Side-chain swaps in an antibody against a DUF1330 protein

The starting design is an antibody Fv that sits mainly against the helices of its target, a DUF1330 domain-containing protein from Alphaproteobacteria. All structures and effects on binding described here are computed, not measured.

Target: MSFVLVDILPLKPGATLEEAVAYFDGLKPVFERHGLQRLDQPLRAEKALRGAVPANLVNLFQTADPESSLKGMSEDPEYQSQMARRDQLFDLEQATILLTARMS

Starting design: VH: QVQLVQSGAEVKKPGASVKVSCKASGYTLTFYDIHWVRQAPGQGLEWMGYIYPHNGETKYHQNFKDRVTMTRDTSISTAYMELSRLRSDDTAVYYCARDANAYVGPLGMDYWGQGTTVTVSS VL: DIVMSQSPSSLSASVGDRVTITCKSSQSTSRNNNISIIVAWYQQKPGKSPKLLIYWNDKLESGVPDRFSGSGSGTDFTLTISSLQPEDFATYYCQQGFGGATFGQGTKLEIK

Backbone model:
């Protein structure tokens, strides 16, 4: 019984996928203490096969309690200290973030 | 304790501008969005827009886009909303409120200022 | 734009009653109309700032009594007060917040 947060993240001009992956790797202790587990390696968007969703990096995070996870992350001082770095790397205005559930 | 303290009441004539301040304490201003919401006498809440104080990015409701400017001064932990070309129907209480979530959509405005009454009369 | 339609606009009830306030988001012809939006609920007493009660549809804000609960998904959402108290006299607003904020028109709750 779990949810999957799907982050479809375009990068800011000048940011690299290596930098973006390192940002999430550095925050692993933070998102884990808030109940978020990355399901697999991060995914690089290769081609837009249909649609116009901006994307460079795709993460899949599993959580049993998405509301507590997301609120806990947003209020965490360590996460907050990295928000300037986040904003240098990701174009969050153009991002698509979905909360999904397995259909079992 | 988290607090948002707003500037005092204003009386303005039609055509003037008003600038309302919202001073944050008990948290770091740049980590949260600041929303501006107004309430005309006897009416409901009307969202005007928000500012992300870290970088100054704003989003305005279409009804206010041509007349509102939201700014901040992070050195004094203060956000501002300026409404220009005032009309009598801009008479309202103006609130600032913070939202705990800038990465994922809003989780709710958990702290509000006390409100600033703006009266526009000829 | 999403419109949040609240009902009833006013309500009178007695202490101890179970009270239900509903909020409905406007339907869209887009493919997103079956995905649940995120809704918050606020209480506002006369002359005071709004107070957050419920966030993310059904999560109780810290310090809010557990007689308040939120429910719903898709386009239909409900705030319930399980046993009304004298201090619950107020106006209640729903709010959706993706990409901005939209408030319902409000529901004035009067205690008899």
């Amino acid at each position: 019984m779990s949810f999957v947060l799907v982050d479809i993240l375009p990068l800011k001009p000048g940011a690299t996928l290596e930098e973006a992956v390192a940002y999430f790797d550095g925050l692993k202790p933070v998102f884990e203490r808030h109940g978020l587990q990355r399901l697999d390696q991060p995914l690089r968007a290769e081609k837009a096969l249909r649609g116009a969703v901006p994307a460079n990096l795709v993460n899949l995070f599993q959580t049993a309690d998405p509301e507590s996870s997301l609120k806990g992350m947003s209020e965490d001082p360590e996460y907050q200290s990295q928000m300037a770095r986040r904003d240098q790397l990701f174009d969050l205005e153009q991002a698509t973030i979905l909360l999904t559930a397995r259909m079992s | 304790q988290v607090q948002l303290v707003q500037s005092g009441a204003e009386v303005k004539k039609p055509g003037a501008s008003v600038k309302v301040s919202c001073k944050a304490s008990g948290y770091t201003l740049t980590f949260y969005d600041i929303h501006w919401v107004r309430q005309a006498p006897g009416q409901g809440l009307e969202w005007m827009g928000y500012i992300y104080p870290h970088n100054g990015e704003t989003k305005y409701h279409q009804n206010f886009k041509d007349r509102v400017t939201m700014t901040r001064d992070t050195s004094i932990s203060t956000a501002y909303m300026e409404l220009s070309r005032l009309r009598s129907d801009d008479t309202a209480v103006y609130y600032c409120a913070r939202d705990a979530n800038a990465y994922v959509g809003p989780l709710g405005m958990d702290y509000w200022g006390q409100g600033t009454t703006v009266t526009v009369s000829s | 734009d999403i419109v949040m339609s609240q009902s009833p606009s006013s309500l009178s009830a007695s202490v101890g009653d179970r009270v239900t306030i509903t909020c409905k988001s406007s339907q869209s012809t887009s493919r997103n109309n079956n995905i649940s939006i995120i809704v918050a609920w606020y209480q506002q007493k006369p002359g005071k700032s709004p107070k957050l009660l419920i966030y993310w549809n059904d999560k109780l804000e810290s310090g809010v009594p557990d007689r308040f609960s939120g429910s719903g998904s898709g386009t239909d959402f409900t705030l319930t007060i399980s046993s009304l108290q004298p201090e619950d006299f107020a106006t209640y607003y729903c709010q959706q917040g993706f990409g901005g904020a939209t408030f319902g028109q409000g529901t004035k709750l009067e205690i008899k």

HC and LC mark the antibody's heavy and light chains, each numbered sequentially. HC Phe31, Tyr52 and His54 lie along the target stretch from Gln80 to Asp87. From CDR-H3, HC Tyr103 hydrogen-bonds to target Asp7, while HC Val104 and Leu107 meet target Leu70 and Lys71. LC Trp56 rests against target Pro66, Glu67, Leu70 and Leu99. This is our first working design, and each variant is built on and compared with the working design of the moment.

1. Q: Is predicted binding worse or better with HC F31N? A: Neither; it is about the same. In CDR-H1, the phenylalanine touches target Gln80 and Met83. Asparagine lets go of Met83 but adds a hydrogen bond to Gln80, plausibly an even trade. The working design stays as it is.

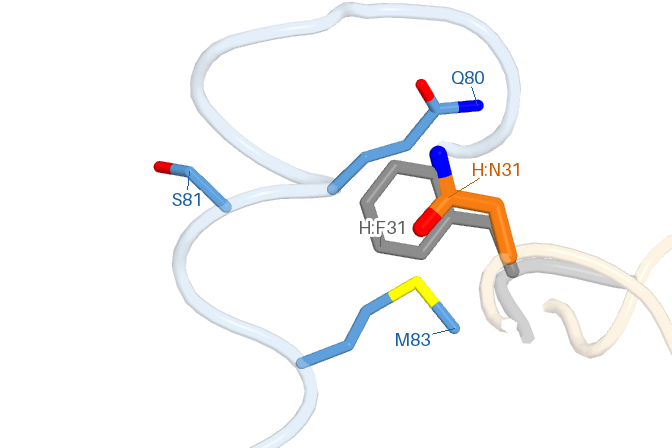
HC F31N beside target Gln80 and Met83, with the old side chain gray, the new one orange and target residues blue. Each close-up shows one of several predicted models, with close polar atoms joined by dashes; the text follows the consensus of the predictions, so the two can differ.

2. Q: Would the LC W56N variant be expected to bind less well than the working design? A: Yes, less well. This CDR-L2 tryptophan covers a largely nonpolar target patch that includes Pro66, Leu70 and Leu99. With asparagine, the antibody cannot be placed reliably on the target. A small amide is probably a poor substitute for that broad ring.

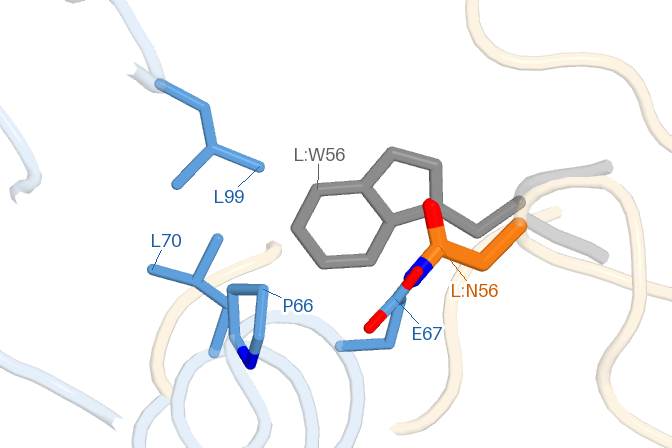
LC W56N overlaid on the earlier pose, with target Pro66, Glu67, Leu70 and Leu99.

3. Q: Does HC N101L leave the predicted affinity intact? A: No, it drops. HC Asn101, in CDR-H3, has no lasting contact with the target, and the leucine variant yields no trustworthy pose. The contacts therefore cannot explain the loss.

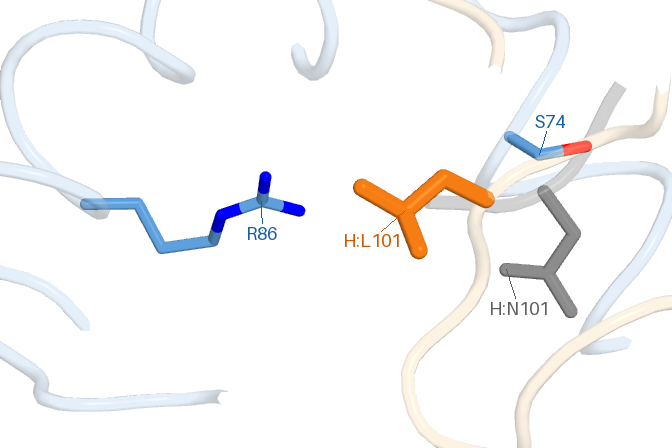
HC N101L with target Ser74 and Arg86.

4. Q: Is HC F31G deleterious to modelled binding? A: No, it is roughly neutral, and it is not kept. Glycine only grazes target Ser74, Gln80 and Met83. HC Tyr52 loses its hydrogen bonds to target Arg86 and Asp87, while HC Asn55 gains one to Asp87 and HC Tyr103 settles against target Asp7 and Leu9. The ring at HC 31 appears dispensable.

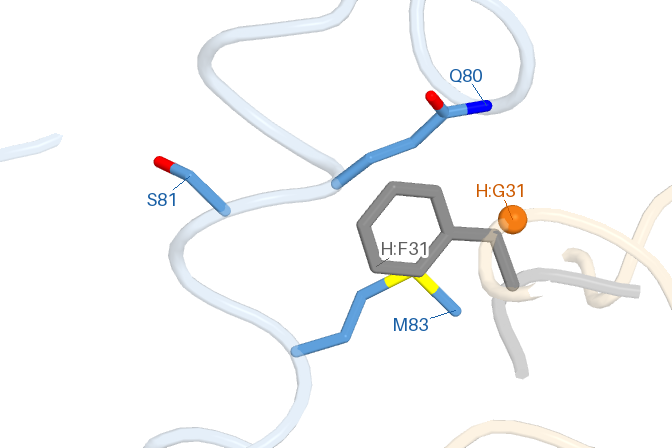
HC F31G with target Gln80, Ser81 and Met83.

5. Q: Is HC N101F expected to increase affinity? A: Yes, a large increase is expected. Where asparagine has no steady partner, phenylalanine lies against target Leu70 and Lys71, taking over from HC Val104 and Leu107. HC Tyr32 and the backbone of HC Ala102 also gain hydrogen bonds to target Ser74. Since leucine fails here, the ring's shape probably matters beyond its greasiness. This becomes the working design.

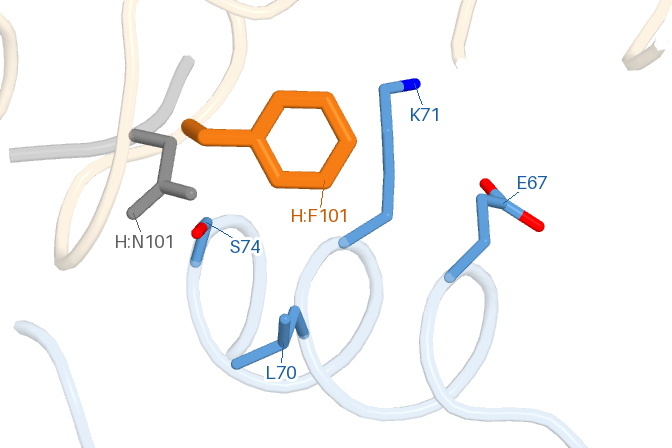
HC N101F with target Glu67, Leu70, Lys71 and Ser74.

6. Q: Briefly, what does HC Y52K do to predicted binding? A: It improves it greatly. This CDR-H2 swap gives up tyrosine's hydrogen bonds to target Arg86 and Asp87 and puts a positive charge near the positive Arg86, so its own contacts do not explain the gain. Nearby, HC His54 picks up packing against target Met83 and a hydrogen bond to Asp87, which may contribute. The swap joins the working design.

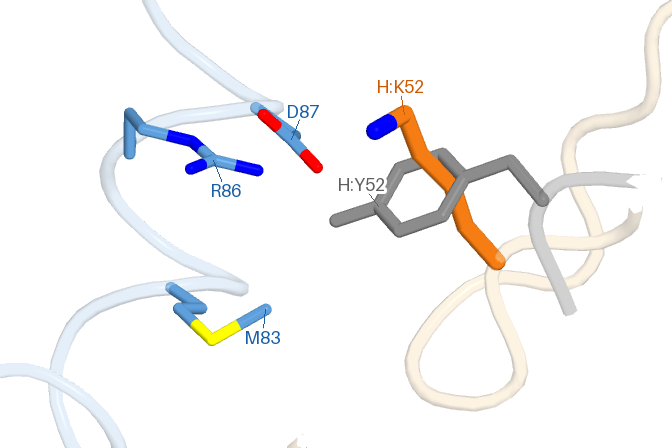
HC Y52K with target Met83, Arg86 and Asp87.

7. Q: Is computed binding worse or better with HC H54K? A: Worse. The CDR-H2 histidine leans on target Met83 and Ala84 and hydrogen-bonds to Asp87. Lysine keeps only Ala84 and forms no salt bridge with the aspartate. Its flexible, charged chain may cover this helix surface less well.

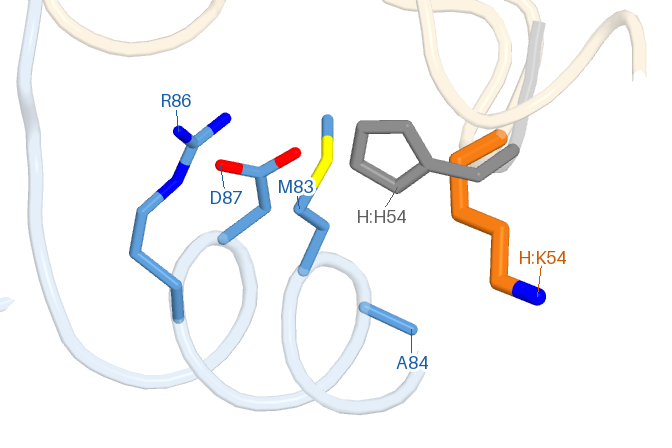
HC H54K with target Met83, Ala84 and Asp87.

8. Q: Would HC F101D be predicted to bind less well than the working design? A: Yes, far less well. Aspartate leaves target Leu70 and Lys71 for Met83 and Arg86, forming a salt bridge with the arginine but approaching the negative Asp87. HC Ala102 also loses its hold on target Ser74. The new ion pair apparently cannot repay the lost ring packing.

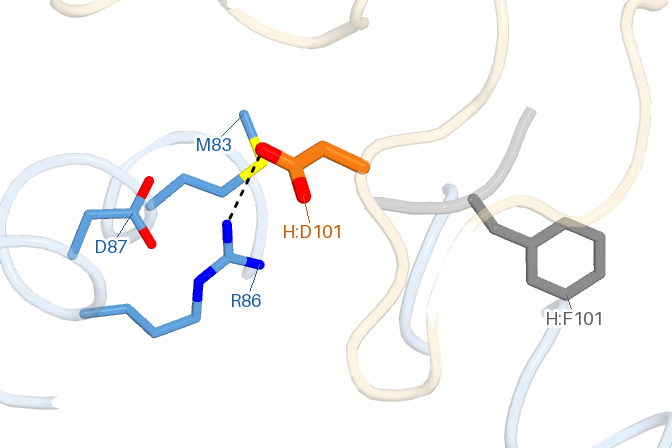
HC F101D with target Met83, Arg86 and Asp87, the old binder overlaid on the new pose.

9. Q: Does HC F101S + LC I35W + LC W56L leave modelled affinity intact? A: No, it falls steeply, and no dependable pose emerges. LC Ile35, in CDR-L1, has no regular target contact, but HC Phe101 and LC Trp56 both bear on target Leu70. Removing those rings together is a likely cause, though we cannot separate the three swaps.

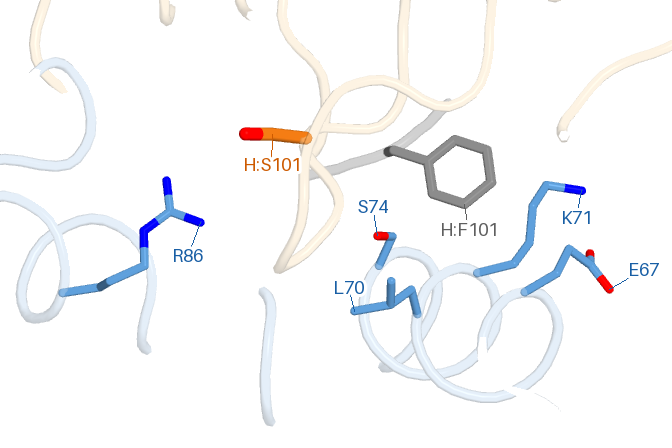
HC F101S overlaid on the earlier pose, with target Leu70, Lys71 and Ser74.

10. Q: Is HC F31V + HC H54Y + HC F101Y deleterious to predicted binding? A: Yes, strongly. HC Val31 still meets target Gln80, but HC Tyr54 holds target Ala84 without Met83 or Asp87. HC Tyr101 leaves target Leu70 and Lys71 and merely brushes Ser74. No single swap can be blamed, but notice that exchanging one ring for another need not preserve contacts.

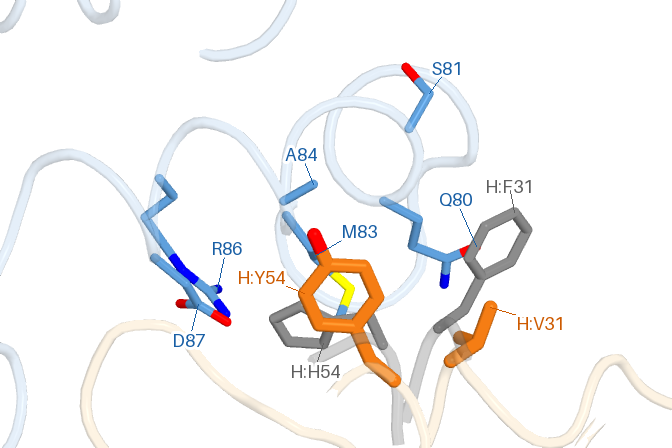
HC H54Y and HC F31V with target Gln80, Met83, Ala84 and Asp87.

11. Q: Is HC F31R + HC F101I + LC Y55V expected to increase affinity? A: No; a large decrease is expected. HC Arg31 stays on target Gln80, while HC Ile101 sits on target Met83 instead of Leu70 and Lys71. In the framework, LC Val55 cannot make tyrosine's hydrogen bond to target Glu67. The change at HC 101 is a plausible contributor, but it is not isolated.

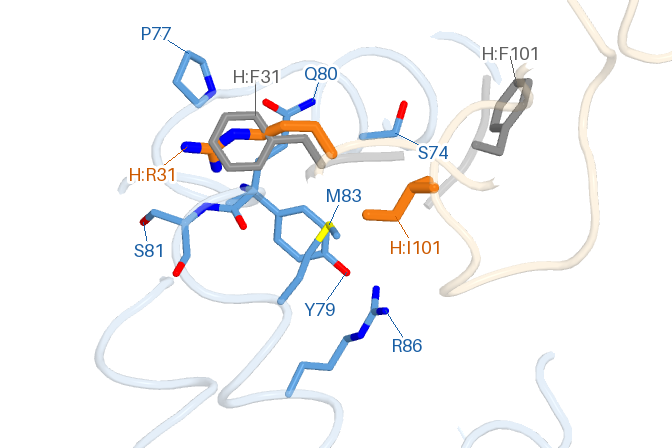
HC F101I and HC F31R with target Ser74, Gln80 and Met83.

12. Q: In brief, how does HC H54L affect computed binding? A: It has little effect. Leucine retains histidine's packing on target Met83 and Ala84 without the hydrogen bond to Asp87. Compare lysine, which loses Met83 too and fares worse: covering the methionine seems to matter more than the hydrogen bond. Histidine stays in the working design.

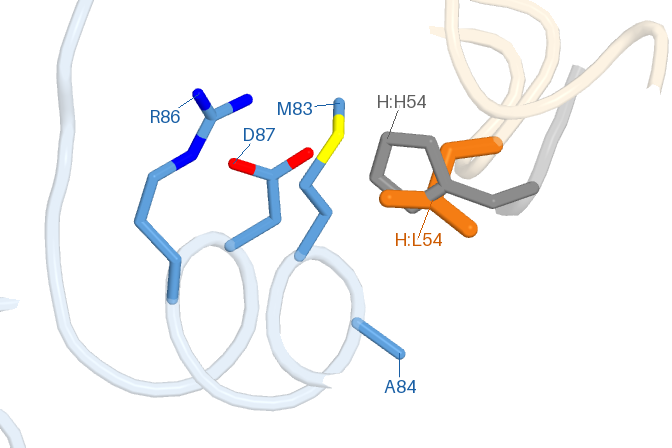
HC H54L with target Met83, Ala84 and Asp87.

13. Q: Is predicted binding worse or better with HC F31N + HC H54Y + HC A102P? A: Worse. HC Asn31 adds a hydrogen bond to target Gln80, but HC Tyr54 again misses target Met83 and Asp87. In CDR-H3, HC Pro102 keeps target Met83 while losing alanine's backbone hydrogen bonds to Ser74 and Arg86. Proline has no amide hydrogen and constrains the loop, so it may share responsibility with the tyrosine.

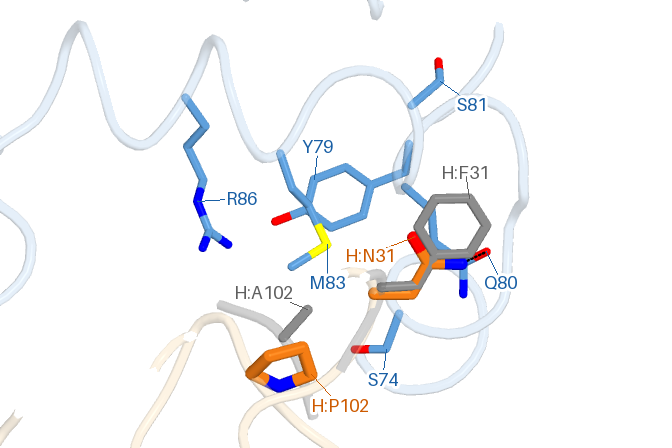
HC A102P and HC F31N with target Ser74, Gln80, Met83 and Arg86.

14. Q: Would HC A102Q be expected to bind less well than the working design? A: No, about as well. Glutamine preserves the backbone hydrogen bonds to target Ser74 and Arg86 and the packing on Ser74 and Met83. There seems to be room for a longer side chain, but this one finds no new partner and is not carried forward.

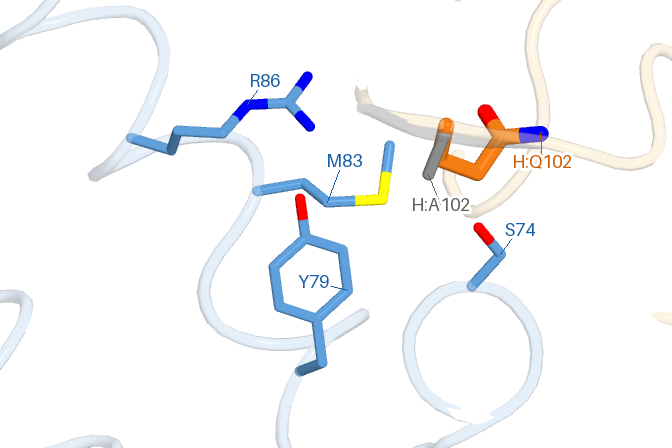
HC A102Q with target Ser74, Tyr79, Met83 and Arg86.

15. Q: Does HC F31H + HC Y32V + LC W56N leave computed affinity intact? A: No, it drops sharply. In the working design, HC Phe31 and Tyr32 engage target Gln80, and LC Trp56 covers target Pro66, Glu67 and Leu70. The variant's placement is too uncertain to read new contacts. LC W56N is unfavorable alone in variant 2 and probably contributes, though the HC swaps may too.

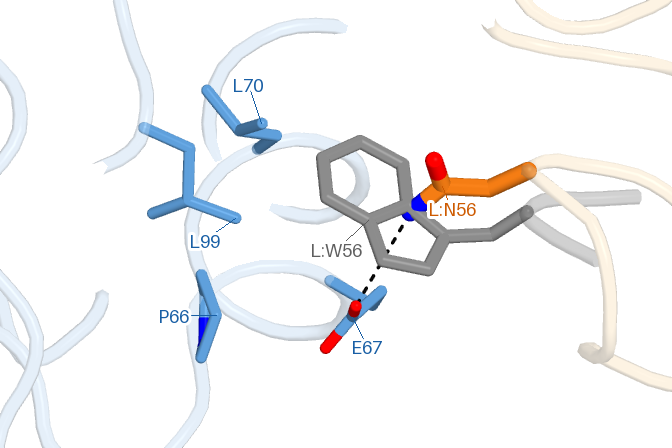
LC W56N with target Pro66, Glu67, Leu70 and Leu99.

16. Q: Is HC F31N + HC A102T + LC R31S deleterious to modelled binding? A: No; it is advantageous. HC Thr102 keeps alanine's contacts with target Ser74 and Met83, still hydrogen-bonds to Arg86, and now reaches Tyr79. Its methyl and hydroxyl may suit this partly polar surface. HC Asn31 adds a hydrogen bond to target Gln80, while LC 31, in CDR-L1, has no steady contact before or after. We cannot apportion the credit, and all three swaps enter the working design.

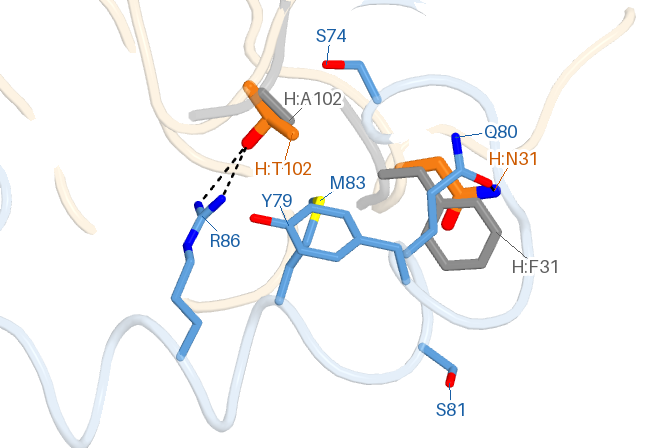
HC A102T and HC F31N with target Ser74, Tyr79, Gln80, Met83 and Arg86.

17. Q: Is HC F101L + LC Y55R + LC E61Q expected to increase affinity? A: No; a large decrease is expected. HC Leu101 trades target Leu70 and Lys71 for Met83, and HC Thr102 loses its backbone bond to target Ser74. LC Arg55 gains a salt bridge to target Glu67 but brings positive charge against Lys71, where tyrosine is neutral. LC Gln61 gives up a faint contact with that lysine. The lost phenylalanine is again a suspect among several.

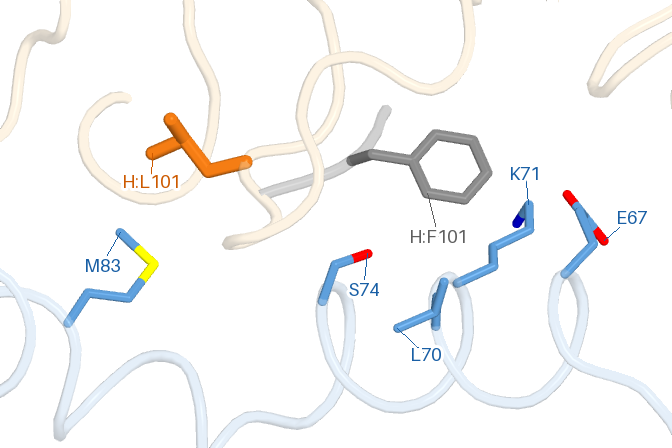
HC F101L with target Leu70, Lys71, Ser74 and Met83.

18. Q: Briefly, what does HC D33Y + HC I34M + LC N34G do to predicted binding? A: It impairs it severely. None of these CDR-H1 and CDR-L1 positions steadily touches the target, before or after. Yet HC Phe101 loses target Leu70 and picks up Met83, and HC Tyr32 loses its bond to target Gln80, although HC Lys52 gains a salt bridge to target Glu93. The swaps may act indirectly, by reshaping the loops.

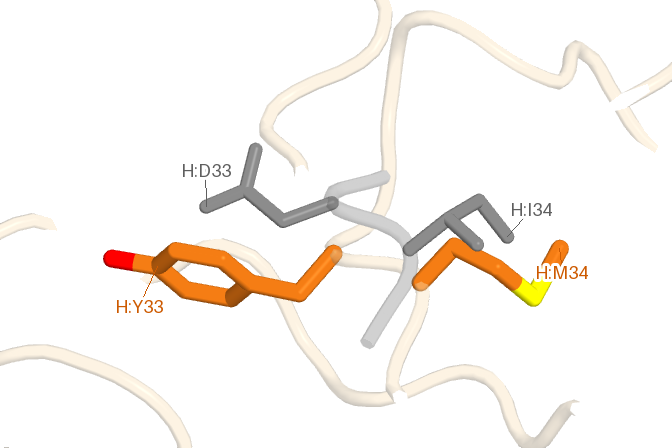
HC D33Y and HC I34M, with no target residue near enough to draw.

The best design overall is variant 16, predicted to bind far better than the start. It carries HC F31N + HC Y52K + HC N101F + HC A102T + LC R31S, and its interface is modelled with confidence.

Final design: VH: QVQLVQSGAEVKKPGASVKVSCKASGYTLTNYDIHWVRQAPGQGLEWMGYIKPHNGETKYHQNFKDRVTMTRDTSISTAYMELSRLRSDDTAVYYCARDAFTYVGPLGMDYWGQGTTVTVSS VL: DIVMSQSPSSLSASVGDRVTITCKSSQSTSSNNNISIIVAWYQQKPGKSPKLLIYWNDKLESGVPDRFSGSGSGTDFTLTISSLQPEDFATYYCQQGFGGATFGQGTKLEIK

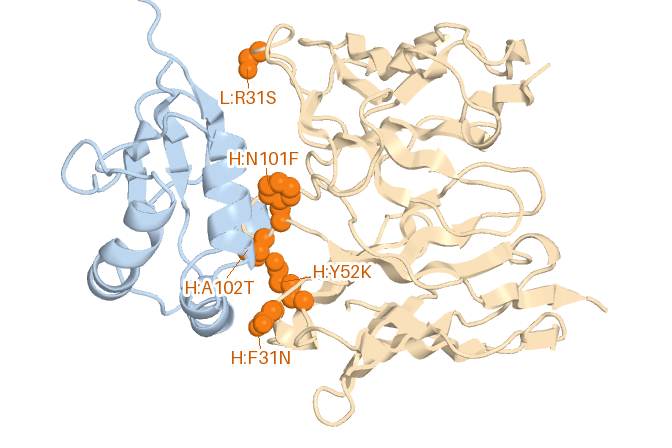
The whole final complex, with the target pale blue, the binder pale orange and side chains that differ from the start as orange spheres.

So what does this target want? The predictions favor aromatic cover around target Leu70: phenylalanine at HC 101, extending to target Lys71, and tryptophan at LC 56, extending to target Pro66 and Glu67. They favor a residue at HC 102 whose backbone can bond to target Ser74, threonine in the best design, and histidine or leucine at HC 54 to cover target Met83 and Ala84. Lysine is preferred to tyrosine at HC 52, for unclear reasons, while HC 31 tolerates phenylalanine, asparagine or glycine. HC Tyr103 on target Asp7, and salt bridges from HC Glu57 to target Lys12 and HC Lys59 to target Glu93, also belong to the final interface, though no swap tests them.

The predictions argue against replacing HC Phe101 or LC Trp56, and against lysine at HC 54. With less certainty, because these swaps come only in groups, they also disfavor tyrosine at HC 54, proline at HC 102, and the combined changes at HC 33, HC 34 and LC 34. On this surface, a new salt bridge appears to be a poor exchange for a well-seated ring.